# Minibinder mutations against an ArsR family regulator

The target is a DNA-binding transcriptional regulator of the ArsR family, from Novosphingobium.

Target sequence: MMTRSATGTEDIADLFRVIGHPSRMGILLALVAGEHGVGALEQETAIGQPALSQQLAILRKAELVETRREAKQVFYSLNPATLHLARETIEKLCSGADDKDSIEERAVTSGPVGAAMFARVQPRR

Starting binder: HFNFNFNFTEEQEKRIEEYKEELAKKLRKQEGEEEGYSEEELEELAEEIIEIFFDSQYEELDPEELMESLKKFIESIPQ

Predicted starting complex, target first:
Amino acid sequence: MMTRSATGTEDIADLFRVIGHPSRMGILLALVAGEHGVGALEQETAIGQPALSQQLAILRKAELVETRREAKQVFYSLNPATLHLARETIEKLCSGADDKDSIEERAVTSGPVGAAMFARVQPRR
Amino acid sequence: HFNFNFNFTEEQEKRIEEYKEELAKKLRKQEGEEEGYSEEELEELAEEIIEIFFDSQYEELDPEELMESLKKFIESIPQ
Repeated sequence: MMTRSATGTEDIADLFRVIGHPSRMGILLALVAGEHGVGALEQETAIGQPALSQQLAILRKAELVETRREAKQVFYSLNPATLHLARETIEKLCSGADDKDSIEERAVTSGPVGAAMFARVQPRR
Repeated sequence: HFNFNFNFTEEQEKRIEEYKEELAKKLRKQEGEEEGYSEEELEELAEEIIEIFFDSQYEELDPEELMESLKKFIESIPQ
């Protein structure tokens, strides 16, 4: 039930706070492989109860995960819309840093030369 | 209301609501996790935590066993 705009109802900083917790990161990484039931998450993450239920509820409230019910079981999966917001923020930060580290200012280096670099005379390009 | 396969009695539903309130109070006192949540948001979180707990166990327990299991679950959460 997110609003018409995720940025209008959700603080991106709070989203990163939720992502940045070690237990929650472990759960999110387990879900990269696909949806998991609670028991499978407990086994993969080694997070037991009561902590696992608490972390899942926090993740779901932040809309980082979503649920699908199949018969008597509930499966958790990553929510791509919410992760997209986090990715966009990181991409904006990276774009700013990449502009300042433009390869044009460093194009004179002749690429990866490793130990051989100490033996070379002069890169020309 | 909680979405379970078992039909809880009205008395059991009242006990679950009391556990939900207790859990919300515990969540409010936890450092670093509940920061920025309103009281209503903490109760919603508590309700979801209980649903997740029941969803992990309900196939194997009758309603009264679920209630005892929930009691132990809530007691295991630190303040």

All structures, and all gains, losses and neutral results described here, are computed rather than measured.

## The rim around target K61, K72 and Q54

The first candidate carries E41Q and E44W, and predicted binding is weaker. Binder E44 forms a salt bridge with target K61, whereas W44 and Q41 only rest against that lysine. Losing the charge pair probably costs more than is recovered by these contacts and a new hydrogen bond from binder Y37 to target R17. The starting binder remains the template, the best design so far on which each candidate is built.

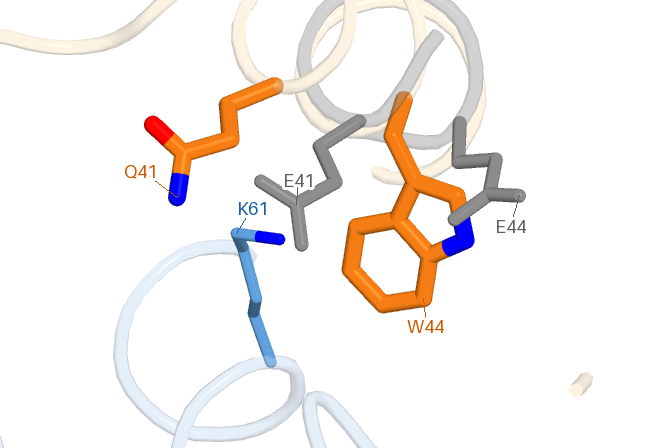
E44W and E41Q beside target K61, with old side chains in gray, new ones in orange and target residues in blue. The close-ups each come from a single predicted structure, whose polar contacts are dashed; some don't hold up in repeat predictions, and the text doesn't count them.

Y58F with S76W is predicted to destabilize the complex. Binder F58 lies against target K72 as the tyrosine does, and W76 adds target Q49 to the serine's contact with target P50. These contacts do not explain the loss, and neither mutation is kept.

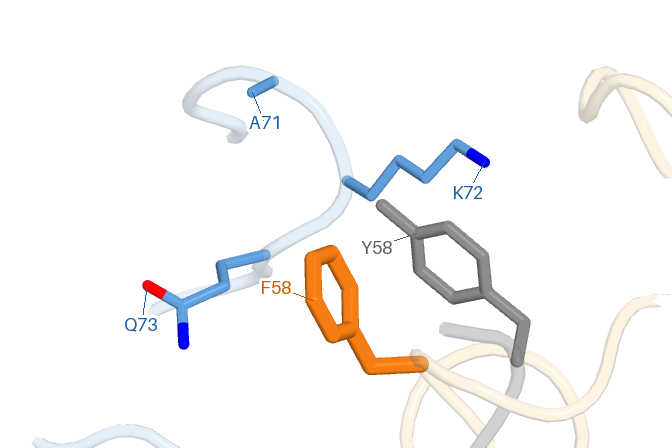
Y58F near target A71, K72 and Q73.

With E31Y and Y58A, predicted affinity rises. Binder E31 has no lasting partner, but Y31 hydrogen-bonds to target Q54 and Q55 and leans on target I58. Tyrosine plausibly suits this mixed patch by offering both a polar hydroxyl and a nonpolar ring. Meanwhile, binder A58 lets go of target K72, and binder Q30 loses its hydrogen bond to target Q54. Neither mutation is tested alone, and both enter the template.

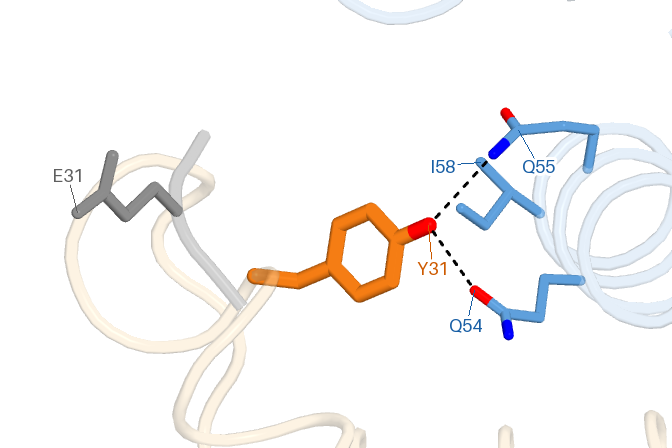
E31Y with target Q54, Q55 and I58, the old binder superimposed on the new pose.

## The central face around target S53 and A57

Combining Y31T and I52W gives a large predicted loss. In the template, binder Y31 bonds to target Q54 and Q55, while binder I52 nestles among target S53, L56, A57 and R60. The candidate cannot be placed reliably on the target, so its contacts are unknown. Threonine may be too short, tryptophan too bulky, or both. The template stands.

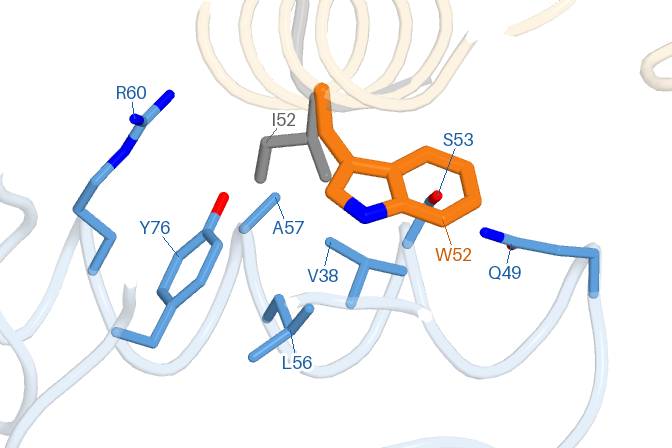
I52W, overlaid on the template's pose, among target residues including S53, L56, A57, R60 and Y76.

I49A and F53L leave computed binding about level. Binder I49 covers target S53, Q54 and A57, whereas alanine only grazes S53 and A57. Binder position 53 stays at the edge of target S53. New contacts elsewhere, including binder L27 with target Q54 and binder L45 with target K61, may compensate. The pair is not adopted.

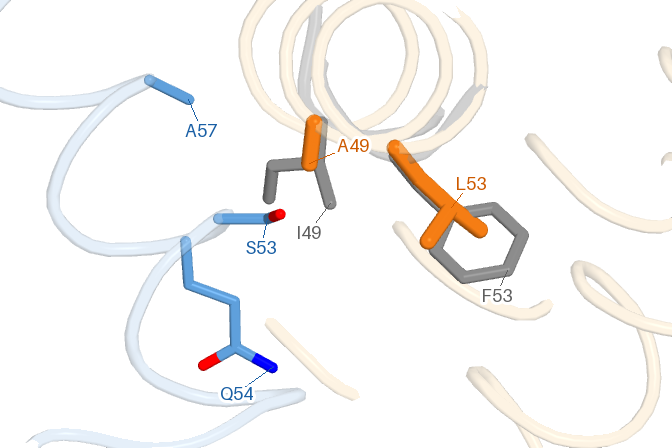
I49A and F53L facing target S53, Q54 and A57.

Predicted affinity is essentially unchanged by I49V with F73L. Binder V49 retains target S53 and Q54 but not A57, and binder L73 retains target Q49 and P50 but not S53. Binder L27 and Q30 now engage target Q54. Smaller hydrophobic side chains seem tolerable here, though the template stays as it is.

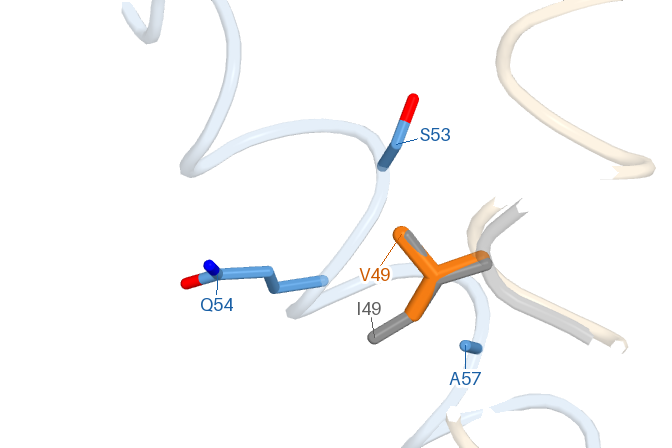
I49V opposite target S53, Q54 and A57.

## The flanks at target K61, P50 and R69

Y37F paired with S76P makes computed binding go down. Binder F37 keeps the tyrosine's contact with target K61 and adds I58, while P76 loses the serine's faint contact with target P50. Proline may disturb the binder's third helix, since it lacks a backbone hydrogen-bond donor, but the missing tyrosine hydroxyl could also matter. Both mutations are dropped.

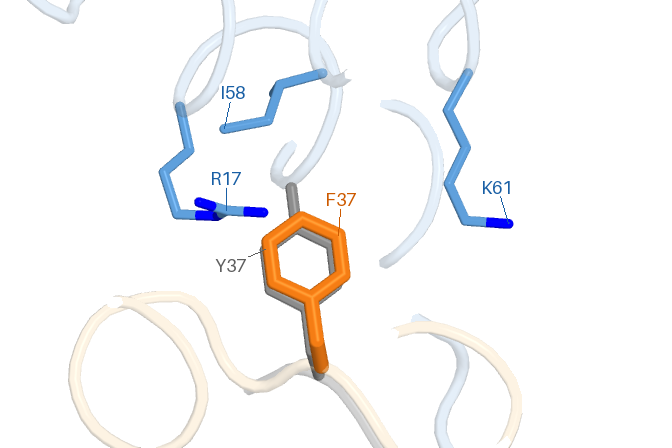
Y37F alongside target R17, I58 and K61.

For D55F with S76I, predicted binding is weaker. Binder F55 spreads over target R69, K72, Q73 and V74, but cannot reproduce the aspartate's salt bridge to R69. Binder I76 sits more firmly on target P50, while binder E51 loses its bridge to target R60. Added nonpolar contact appears to be a poor exchange for these charge pairs, and the template is retained.

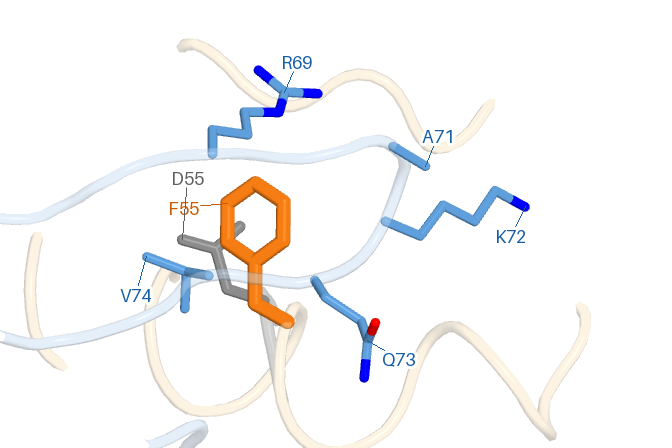
D55F against target R69, A71, K72, Q73 and V74.

The candidate bearing F2E and D55G shows a predicted loss and is set aside. Binder position 2 has no stable target contact in either form. Glycine gives up the bridge to target R69 and the contact with target V74, although binder E51 picks up R69. Both replacements of binder D55 thus point to a useful carboxylate, and glycine may also loosen the helix.

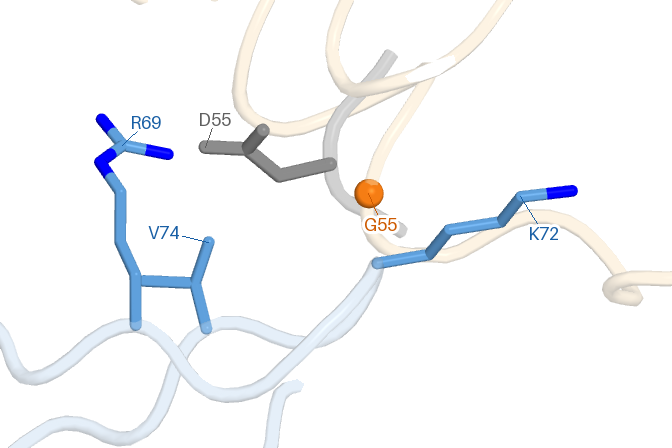
D55G near target R69, K72 and V74.

F2K with E41Q is predicted to be roughly neutral and is not carried forward. Binder position 2 again finds no partner, and Q41 lies along target K61 just as the glutamate does. This suggests that E44W was the costly half of the first candidate, although the template has changed since then.

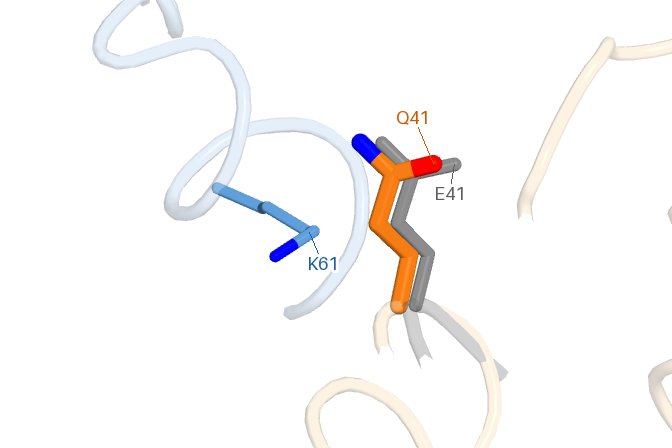
E41Q next to target K61.

## The target helix from P50 to I58

With E41R and L45A, predicted affinity falls sharply. In the template, binder E41 meets target K61 and binder L45 covers target A57 and I58. No dependable arrangement emerges for the candidate, so any explanation is tentative: arginine may repel the lysine, and alanine may leave the nonpolar patch uncovered. Neither is kept.

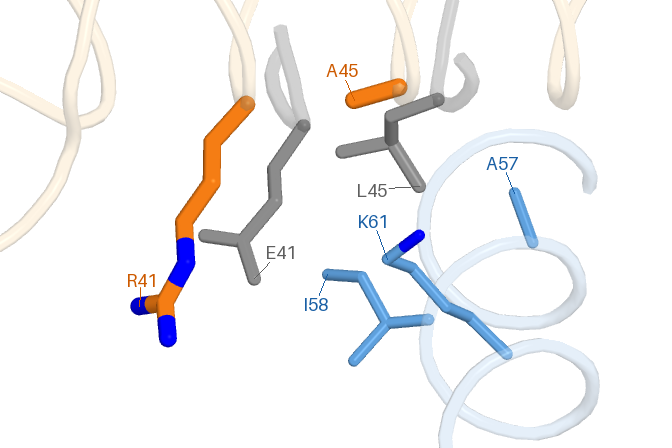
L45A and E41R with target A57, I58 and K61.

F4H plus I52M is predicted to destabilize the complex greatly and is discarded. Binder position 4 makes no persistent contact before or after. M52 still reaches target S53, L56 and A57 but loses R60, and neighboring contacts go too: binder I49 with target S53, binder E51 with target R60, and binder S56 with target V38. Isoleucine's branched shape may seat the helix in a way that flexible methionine cannot.

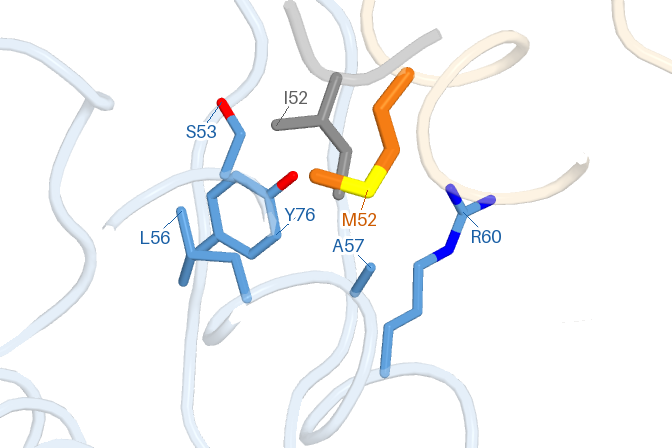
I52M amid target S53, L56, A57, R60 and Y76.

F4Y and F73W together make predicted binding much weaker, so the template holds. Binder position 4 remains unengaged. W73 keeps target P50 and S53 but loses Q49, while binder I52 parts from target R60 and binder S56 from target V38. Given that leucine is tolerated at binder position 73, the larger indole may be nudging the binder out of place.

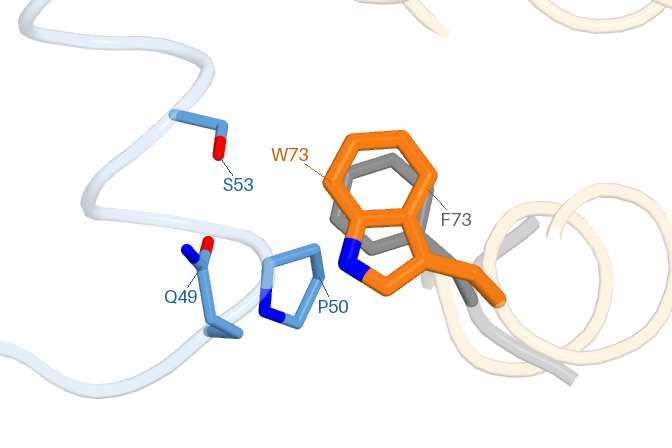
F73W beside target Q49, P50 and S53.

## Around target R17 and R60

E35L with F53Y brings a predicted gain. Binder E35 forms a salt bridge with target R17, whereas L35 lies against both R17 and target I58, and binder E34 gains a bridge to target R24. Binder Y53 brushes target Q49 as well as S53. Leucine may extend the nonpolar cover over target I58, but its share cannot be separated from the tyrosine's. Both join the template.

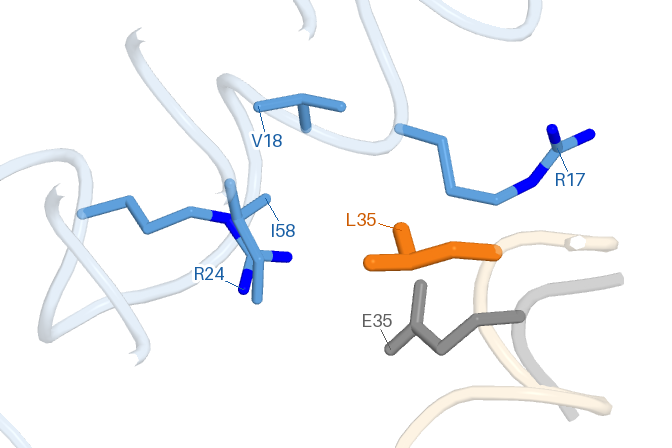
E35L among target R17, V18, R24 and I58.

When N5E and I52D are introduced, computed binding goes down steeply. Binder position 5 loses only a glancing contact with target R69. D52 forms salt bridges with target R60 and R69, but abandons the isoleucine's fit against target S53, L56, A57 and Y76. Binder E51 also loses its bridge to target R60. Charge pairing apparently cannot replace hydrophobic packing here, and the candidate is dropped.

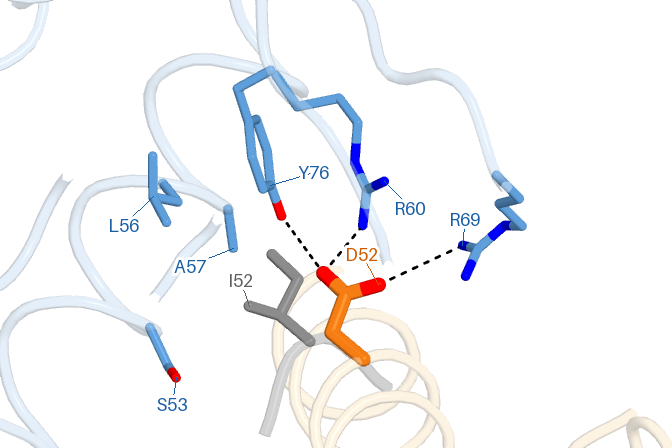
I52D with target S53, L56, A57, R60, R69 and Y76.

E48D together with E60Y is predicted to stabilize the complex. Binder E48 only skims target A57, R60 and K61 in the template, while D48 forms a salt bridge with R60. The shorter side chain may hold its charge in a better position. Binder position 60 has no regular target contact either way, though an indirect contribution is possible. Despite losing the bridge from binder E34 to target R24, this candidate becomes the template.

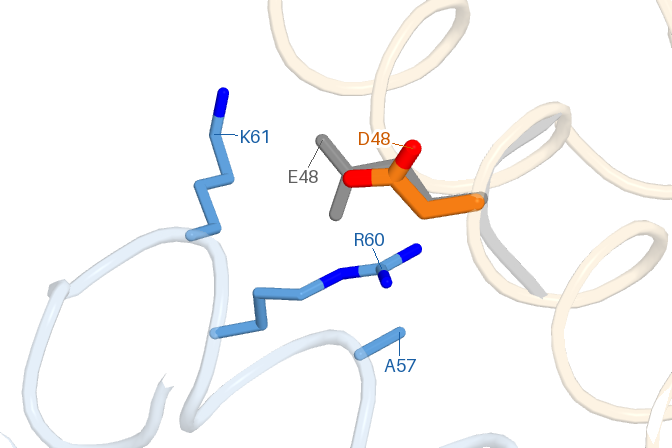
E48D facing target A57, R60 and K61.

## The patches at target I58 and V38

Predicted affinity falls with Y31W and E44I. Binder W31 touches target Q54 and I58 but lacks the tyrosine's hydrogen bonds to Q54 and Q55. Binder I44 loses the glutamate's bridge to target K61, which pairs with binder E41 instead. Either loss of polar contact could account for the result, and the template is unchanged.

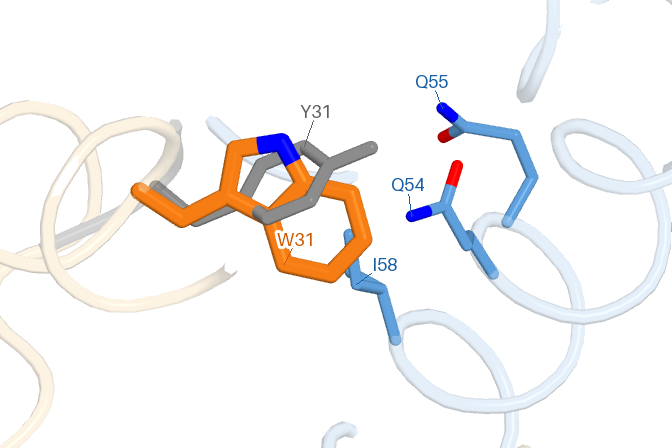
Y31W by target Q54, Q55 and I58.

Y31L combined with L45I yields a predicted loss and is not retained. Binder L31 preserves the contact with target I58, but its side chain cannot hydrogen-bond. At binder position 45, isoleucine keeps target A57 and trades I58 for K61. Every replacement of binder Y31 accompanies a loss, consistent with a role for its phenolic hydroxyl, although each comes with a second mutation.

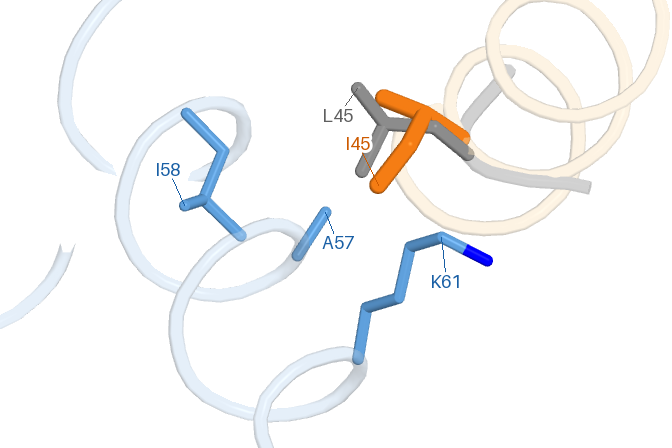
L45I opposite target A57, I58 and K61.

With I52S and S56Y, predicted binding is far weaker. Of the isoleucine's broad footprint, binder S52 retains only a light touch on target Y76, and binder E51 loses its bridge to target R60. Binder Y56 keeps target V38, adds Q49 and hydrogen-bonds to target E42. These additions probably cannot make up for the emptied center, and the template stands.

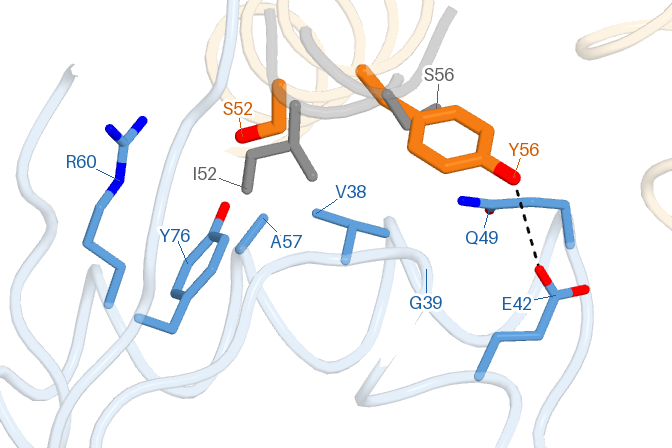
I52S and S56Y with target residues including V38, E42, Q49, R60 and Y76.

## The whole interface

The best design is the template established by E48D and E60Y, which also carries E31Y, E35L, F53Y and Y58A. Its predicted binding is much stronger than the starting binder's, and its interface is modelled with confidence.

Final binder: HFNFNFNFTEEQEKRIEEYKEELAKKLRKQYGEELGYSEEELEELAEDIIEIYFDSQAEYLDPEELMESLKKFIESIPQ

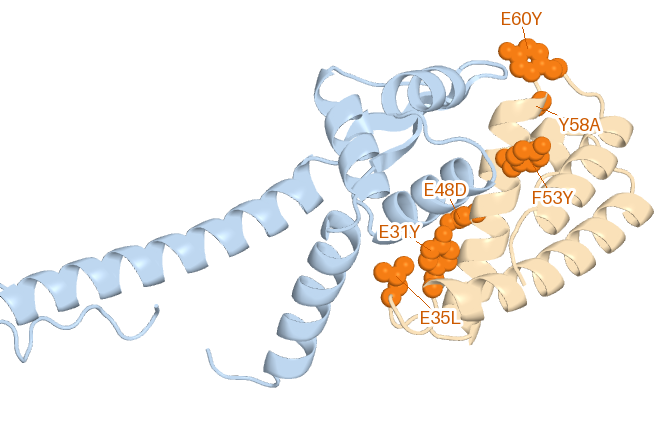
The final complex, with the target in pale blue, the binder in pale orange and side chains that differ from the start as orange spheres.

The predictions favor a hydrophobic center on the binder's second helix. Binder I52 sits against target S53, L56, A57, R60 and Y76, and every candidate replacing it, whether with tryptophan, methionine, aspartate or serine, shows a large predicted loss. Binder L45 covers target A57 and I58, and binder F73 covers target Q49, P50 and S53. Smaller nonpolar residues appear acceptable at binder positions 49 and 73.

Around this center, the predictions favor binder Y31 for hydrogen bonds to target Q54 and Q55, and binder L35 and Y53 against target I58 and Q49 respectively. They also favor acidic side chains facing the target's basic edge: binder E44 with target K61, binder D48 and E51 with target R60, and binder E51 and D55 with target R69.

Because mutations come in pairs, advice on single positions is an inference. With that limit, the predictions argue against replacing binder I52 or Y31, removing the charge at binder 44 or 55, combining arginine at 41 with alanine at 45, placing tryptophan at 73, or putting proline or a bulky residue at 76.